The binder covered a surface made of the first strand of a bacterial HAD hydrolase of family IA, the loop that follows it, and the helices and loops on either side. This surface offered backbone groups for strand pairing and hydrophobic side chains bordered by charged ones. Every complex described here was modelled, and the binding outcomes were predicted from those models rather than measured.

Target sequence: MYQTVLFDLDGTLTDPGEGITNSVVHALKKYGIKVSDQREFYKFIGPPLHESFQVFYGFSEEQAQEAVEFYREYYRETGIFENKVYNGIKDTLDRLKKSGRKLIVATSKPEIFAKEILEHFHLEEYFSFVAGANLDGTRTRKNEVIFYALESCQIRELKRTCPLCSLII

Starting design, a minibinder of 73 residues: MEFQLSEDPKIIVEELSDNIVFLSAKKGGPFTEKESLTMKLFFLKVPKNDGLDEKILQKQFNEIKEKVDKLEQ

Co-folded model of the target and the binder:
Amino acid sequence: MYQTVLFDLDGTLTDPGEGITNSVVHALKKYGIKVSDQREFYKFIGPPLHESFQVFYGFSEEQAQEAVEFYREYYRETGIFENKVYNGIKDTLDRLKKSGRKLIVATSKPEIFAKEILEHFHLEEYFSFVAGANLDGTRTRKNEVIFYALESCQIRELKRTCPLCSLII
Amino acid sequence: MEFQLSEDPKIIVEELSDNIVFLSAKKGGPFTEKESLTMKLFFLKVPKNDGLDEKILQKQFNEIKEKVDKLEQ
Repeated sequence: MYQTVLFDLDGTLTDPGEGITNSVVHALKKYGIKVSDQREFYKFIGPPLHESFQVFYGFSEEQAQEAVEFYREYYRETGIFENKVYNGIKDTLDRLKKSGRKLIVATSKPEIFAKEILEHFHLEEYFSFVAGANLDGTRTRKNEVIFYALESCQIRELKRTCPLCSLII
Repeated sequence: MEFQLSEDPKIIVEELSDNIVFLSAKKGGPFTEKESLTMKLFFLKVPKNDGLDEKILQKQFNEIKEKVDKLEQ
């Protein structure tokens, strides 16, 4: 059946909730925004960070870019490791790898942070490739990251009717 | 072919080709026990080309499925 399995990172392999929400709180404090319940910020898990500030807080393009930099002040050193591997993930990856399947990470998170997280948890050894976004905000879309991952691994067997492929092409 | 692991939109399985699948869960916070078992059921249904492995996987699948069914009561 499937010989190649791509995994999202945040909310799939790892629970980044503590680190992401603490980093959002850090950024919002720069704008004097009080936070009563950090669980409101779980919606920041997945979508591009810059868009989330625009959509949820009405930030301009310039304010969203600035907020991302404030977020990264906390995230880069502390928030990135306020993270947990979901129960059963390591056993699942071990079993899939031992069955001869190729495993790939495809994430909208910046690739350098994704690699650092995987190394921290000793998960990097399971993956043939780790595909993430650029820090400058390019390659943040799921389709872009998946195409990048498959191209980098020289995998060319995509269905013509695949919705993700049509958005890339 | 598509695998629908859950009716819950928090677990998504996207078939990119006959040989390639993308797995994502848009989970805010920890997986529930049901979600964790559902992920295990999916991976038990991705067999090698080996009839012996299929029997073992089917037994493990049935055991986990019984646990999931009890949690829905």

In the starting model, the binder's third strand and the loop before it paired with the target's backbone from Q3 to D8. Binder F31 rested on target Y86, and F43, in the binder's first helix, lay against target F7, T92 and L96. Each variant made one replacement in the running best, which at first was the starting design.

## Variant 1: S to Y at position 17

Binder S17, in the second strand, lay against target E157 and hydrogen-bonded to its backbone. Binding-wise, the variant with Y here was predicted to be impaired, and the starting design remained the running best.

The variant could not be placed on the target with confidence, so its contacts were unknown. An aromatic ring may have been too bulky for a spot where a small hydroxyl group had approached the target's backbone.

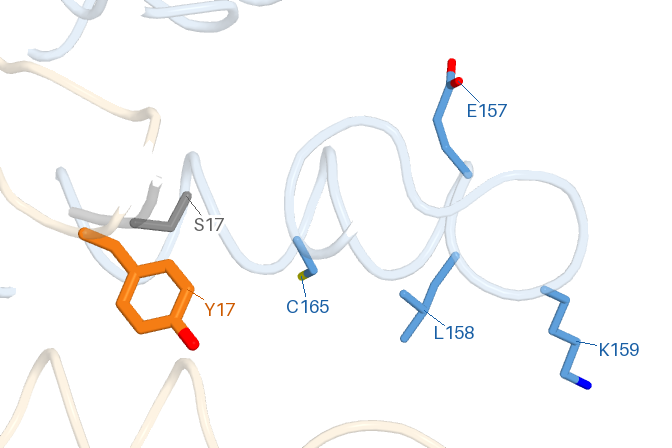
S to Y at binder position 17, with the old side chain in gray, the new one in orange, and target E157, L158, K159 and C165 in blue. Throughout, dashed lines are the polar contacts of just the one model drawn; the description keeps to bonds found in a majority of the models.

## Variant 2: L to E at position 44

Binder L44, in the first helix, only grazed target R95. The variant with E here was predicted to bind far more tightly than the running best, and the replacement was carried forward.

E44 lay along R95 and formed a salt bridge with it. Binder P47 gained a backbone hydrogen bond with target Y2 and contact with V5, while binder F43 exchanged target T92 for T12. A carboxylate probably suited this basic neighbor better than a largely unused hydrophobic side chain, and the changes along the helix may also have helped.

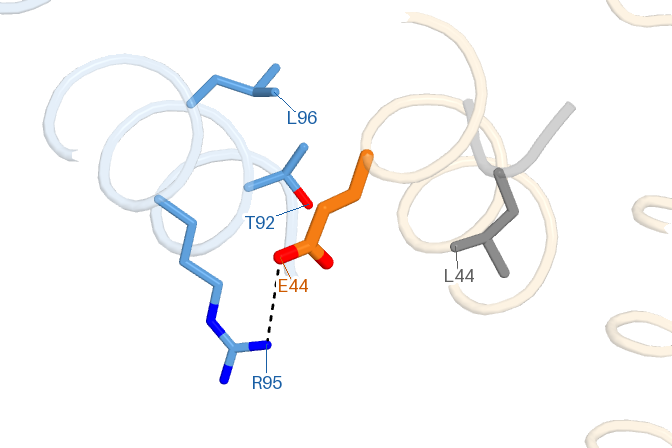
L to E at binder position 44 near target T92, R95 and L96, with the old binder laid onto the new pose.

## Variant 3: N to M at position 19

Binder N19, in the loop before the third strand, made backbone hydrogen bonds with target Q3 and T4. It also rested against Q3 and made a further hydrogen bond to that residue's backbone. With M in its place, computed binding to the target was severely impaired, so N19 stayed.

No reliable pose emerged. Methionine is longer and lacks asparagine's amide, which may have been needed to steady the start of the strand pairing.

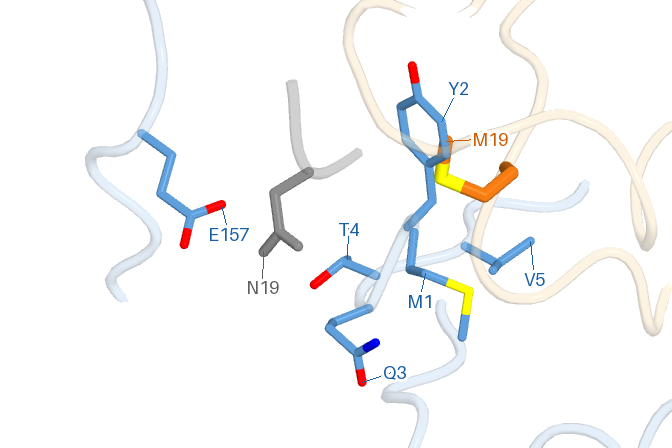
N to M at binder position 19 near target Q3, T4 and E157, with the variant laid onto the earlier design's pose.

## Variant 4: P to G at position 47

Binder P47, in the first helix, touched target V5 and R101, and its backbone hydrogen-bonded to R101 and to the backbone of Y2. In predicted binding, the G variant was impaired, and it was set aside.

G47 kept only the bond to R101. Binder N49 switched its backbone pairing from target M1 to Y2, and binder K48 settled against target L96 and R101. Glycine's flexibility probably let this segment slip into a less favorable arrangement.

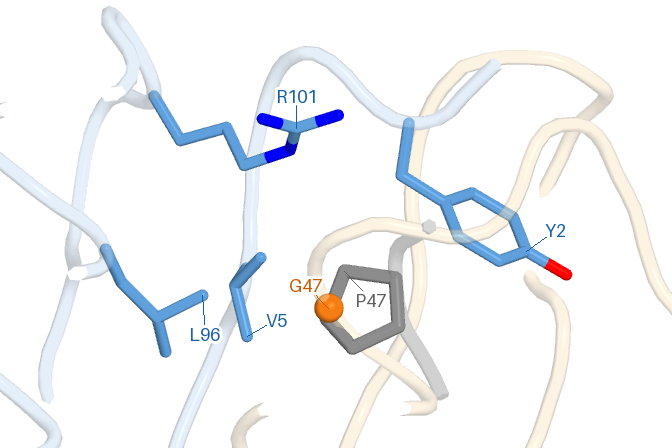
P to G at binder position 47, with target Y2, V5, L96 and R101.

## Variant 5: P to T at position 47

The same proline, with its contacts to target Y2, V5 and R101, was next replaced by T. The modelled complex held together about as tightly as that of the running best, and P47 was retained.

T47 reproduced the proline's contacts and also reached target L96. The ring itself therefore seemed dispensable, provided the backbone stayed paired with Y2.

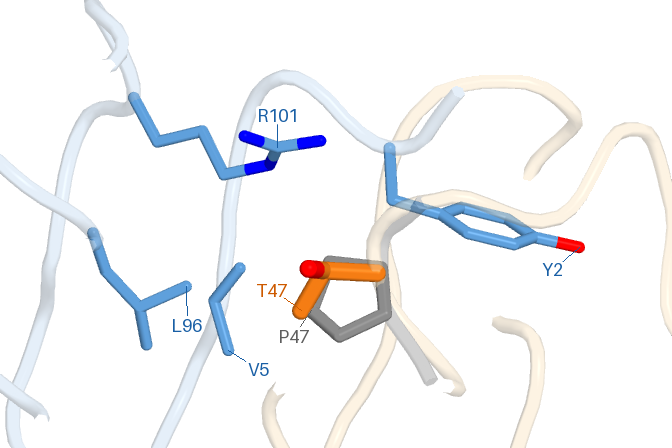
P to T at binder position 47, with target Y2, V5, L96 and R101.

## Variant 6: V to T at position 21

Binder V21, in the third strand, paired with the backbone of target T4 and L6 while its side chain sat against Y2 and V5. Binding under the replacement with T was predicted to be greatly impaired, and V21 was kept.

T21 preserved the pairing and the V5 contact but lost Y2. Because threonine has nearly the shape of valine, the likely cost was putting a hydroxyl where a methyl group had been sheltered among hydrophobic neighbors.

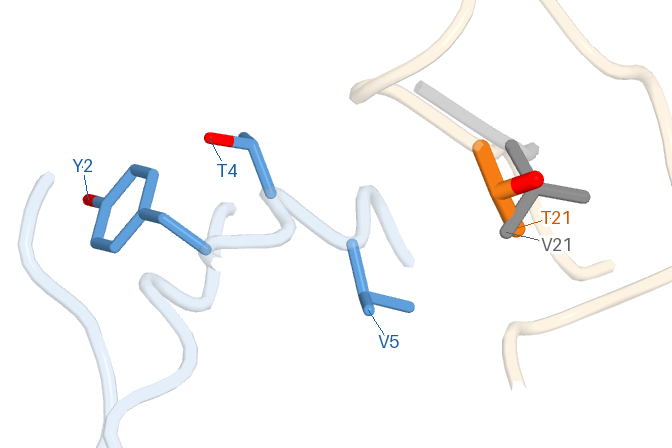
V to T at binder position 21, with target Y2, T4 and V5.

## Variant 7: V to Y at position 21

This replacement put a large aromatic side chain where binder V21 met target Y2 and V5. Binding-wise, the variant was computed to be heavily impaired, and it was dropped.

The backbone pairing survived, but Y21 lost both side-chain contacts, and binder E15 lost its hold on target Y2. The ring was probably too large for the space. Together with the threonine result, this suggested that strand pairing needed the support of a compact, nonpolar side chain.

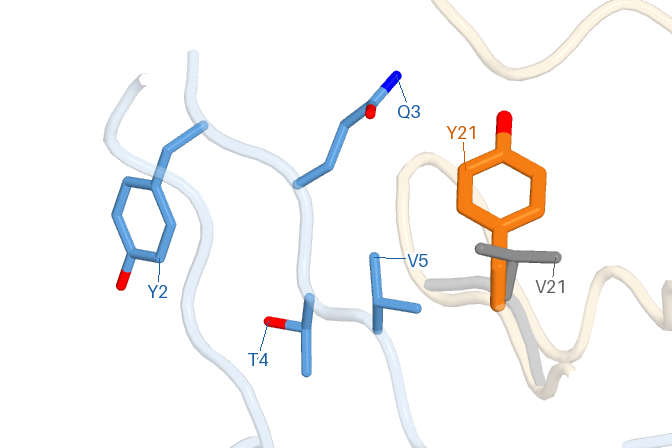
V to Y at binder position 21, with target Y2, Q3, T4 and V5.

## Variant 8: K to V at position 27

In the running best, binder K27, in the loop after the third strand, had no lasting contact with the target. The V variant was predicted to bind more tightly and became the running best, now carrying E44 and V27.

V27 nestled against target G11 and I45. A short, branched hydrophobic side chain could plausibly settle on these loops at less cost than a flexible, charged lysine.

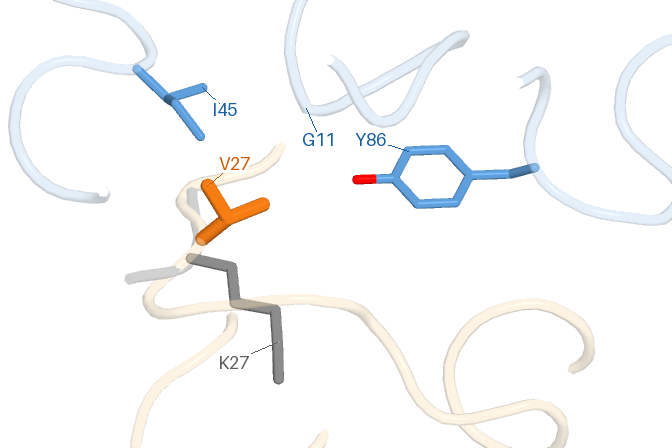
K to V at binder position 27, with target G11, I45 and Y86.

## Variant 9: E to D at position 44

In the new running best, binder E44 touched and hydrogen-bonded to target T92 rather than pairing with R95. With the shorter D, predicted binding was sharply impaired, so E44 stayed.

D44 formed a salt bridge with target R101, and the binder shifted on the target. Binder V27 lost target G11 and I45, and binder P30 lost target Y42. Negative charge alone seemed insufficient, and glutamate's extra reach probably let it find a partner without displacing the distant loop.

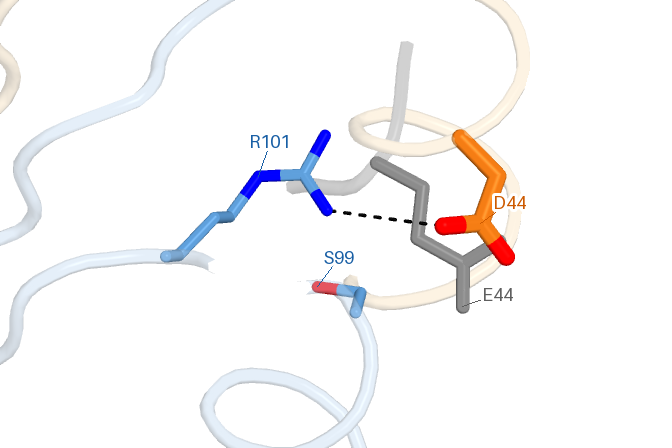
E to D at binder position 44 near target S99 and R101, with the old binder laid onto the new pose.

## Variant 10: F to V at position 31

Binder F31, in the loop before the first helix, leaned on target Y86. In terms of modelled binding, the V variant was badly impaired, and it was not carried forward.

V31 still touched Y86, but binder V27 lost target G11 and I45, and binder F43 lost target T12. Keeping a shorter side chain against Y86 may have pulled the surrounding binder out of position.

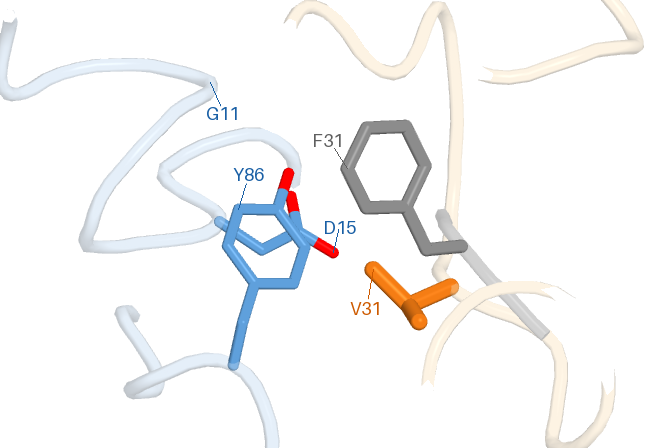
F to V at binder position 31, with target G11, D15 and Y86.

## Variant 11: K to F at position 40

Binder K40, in the first helix, lay over target G88 and hydrogen-bonded through its backbone to T92. The F variant was expected to bind about as tightly as the running best, and K40 was retained.

F40 kept those contacts and spread across target L13, Y86, I89 and T92, while binder F43 lost I89. The new ring may partly have displaced its neighbor, but the contacts did not fully explain why the broader coverage brought no gain.

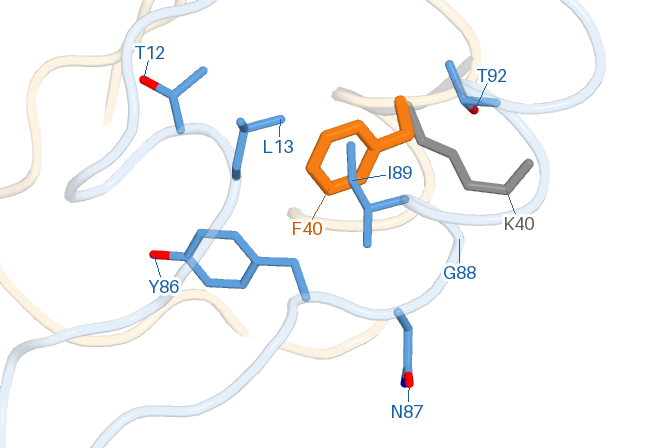
K to F at binder position 40, with target L13, Y86, G88, I89 and T92.

## Variant 12: N to S at position 19

Here a smaller polar residue replaced binder N19, which lay against target Q3 and paired with the backbone of Q3 and T4. Binding with S was predicted to be greatly impaired, leaving the running best unchanged.

S19 kept the backbone pairing but lost the packing and the additional hydrogen bond to Q3. Binder P47 also lost its bond to target Y2. Polarity alone appeared inadequate, perhaps because serine could not reach as far as the amide.

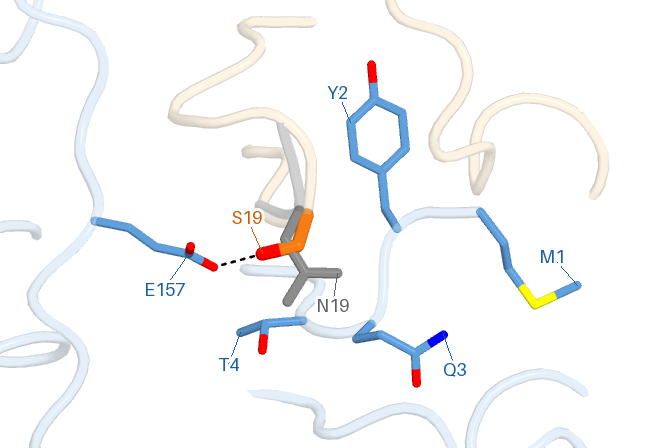
N to S at binder position 19, with target M1, Y2, Q3, T4 and E157.

## Variant 13: N to R at position 19

Binder N19, still engaged with target Q3 and T4, was replaced by a long, positively charged residue. Binding-wise, the R variant was predicted to be severely impaired, and N19 was again kept.

The model gave no dependable placement. With methionine, serine and arginine all faring poorly, the position probably depended on asparagine's particular length and hydrogen bonding, or on its ease in adopting tight turns.

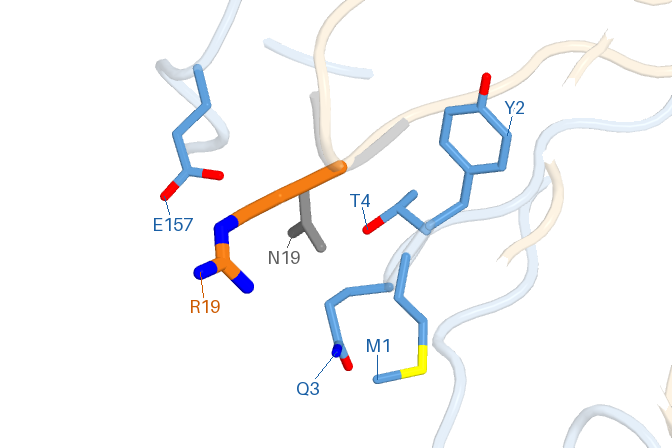
N to R at binder position 19, with target M1, Y2, Q3, T4 and E157.

## Variant 14: E to K at position 44

This replacement reversed the charge of binder E44, the hydrogen-bond partner of target T92. The computed complex was far less tightly bound than that of the running best, and the variant was discarded.

Its pose was too uncertain to read contacts from. Lysine cannot accept a hydrogen bond as a carboxylate does, and it may also have been repelled by nearby target R95.

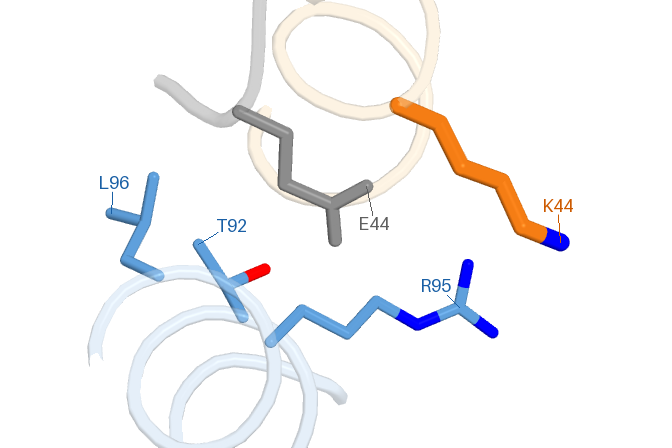
E to K at binder position 44 near target T92, R95 and L96, with the variant laid onto the earlier design's pose.

## Variant 15: F to D at position 31

A short acidic side chain replaced binder F31, whose ring rested on target Y86. Modelled binding under this replacement was strongly impaired, so F31 remained.

No trustworthy pose was found. Aspartate offers little nonpolar surface and is costly to remove from water, which probably made it a poor cover for the tyrosine ring.

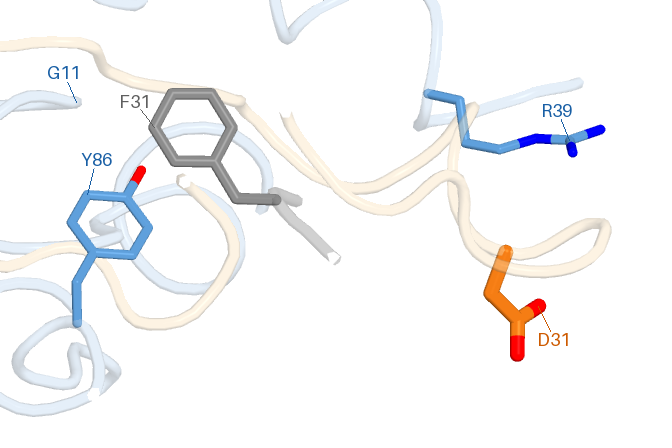
F to D at binder position 31 near target G11, R39 and Y86, with the variant laid onto the earlier design's pose.

## Variant 16: F to L at position 31

Binder F31, against target Y86, was next replaced by an aliphatic side chain of medium size. In predicted binding, the L variant was improved, and L31 joined E44 and V27 in the running best.

L31 maintained the Y86 contact. Binder V27 traded target I45 for Y86, the backbone of binder G29 hydrogen-bonded to Y86, and binder K40 reached target D91. Leucine, longer than valine and less bulky than phenylalanine, may have let the loop close more snugly around the tyrosine.

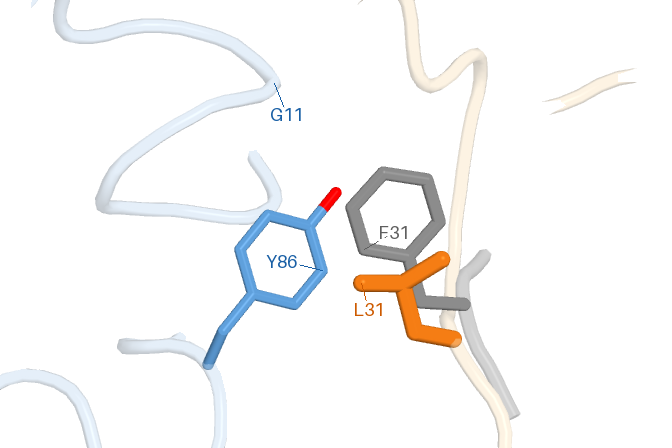
F to L at binder position 31, with target G11 and Y86.

## Variant 17: P to A at position 47

Binder P47 still touched target V5 and R101 and hydrogen-bonded through its backbone to Y2 and R101. The A variant was predicted to bind about as tightly as the running best, and it was not adopted.

A47 lost the packing but kept the hydrogen bonds, and binder E44 regained its salt bridge with target R95. Since proline, threonine and alanine all held the Y2 pairing and glycine did not, backbone geometry probably mattered more here than side-chain contact.

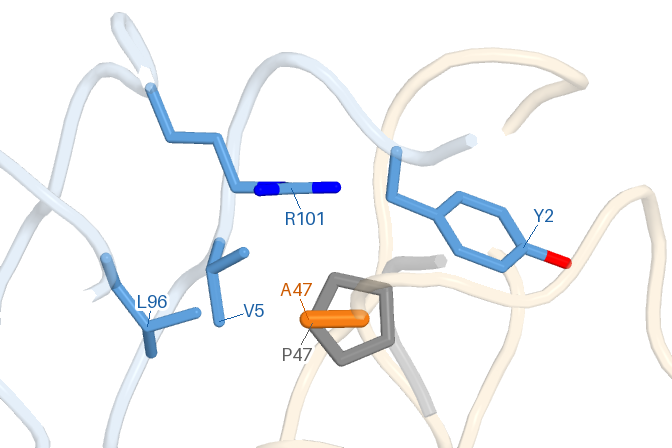
P to A at binder position 47, with target Y2, V5, L96 and R101.

## The resulting design and what the target wants

The best design overall was variant 16, which combined L to E at position 44, K to V at position 27 and F to L at position 31. Its predicted binding was far better than that of the starting design, and its interface was modelled with confidence.

Final sequence: MEFQLSEDPKIIVEELSDNIVFLSAKVGGPLTEKESLTMKLFFEKVPKNDGLDEKILQKQFNEIKEKVDKLEQ

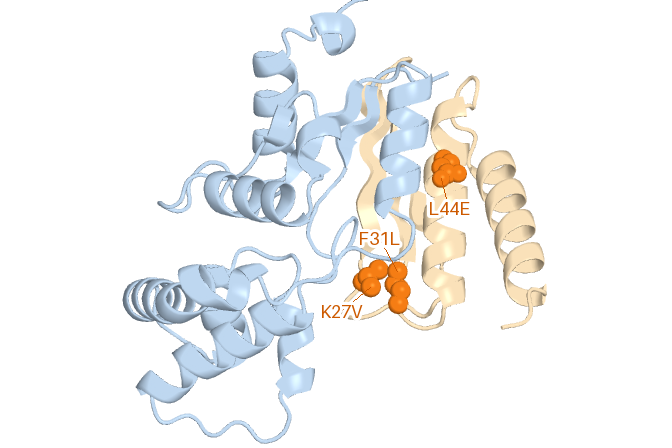
The whole final complex, with the target in pale blue, the binder in pale orange, and the side chains that differ from the start as orange spheres.

The predictions favored a binder that paired with the target's backbone from Q3 to D8 through positions 19, 21 and 23. Asparagine was preferred at binder position 19, and a compact, nonpolar valine at 21. Binder I20, F22, L23 and F43 supplied further hydrophobic contact, although none was varied.

Around target G11 and Y86, the models favored aliphatic side chains in the binder's loop, valine at 27 and leucine at 31. On the binder's helix they favored glutamate at 44, within reach of target T92 and R95. Position 40 accepted lysine or phenylalanine, and position 47 accepted proline, threonine or alanine.

On the binder, the predictions argued against tyrosine at 17 and glycine at 47. They argued most strongly against giving up asparagine at 19, a polar or bulky residue at 21, a short or acidic one at 31, and a shortened acid or a positive charge at 44.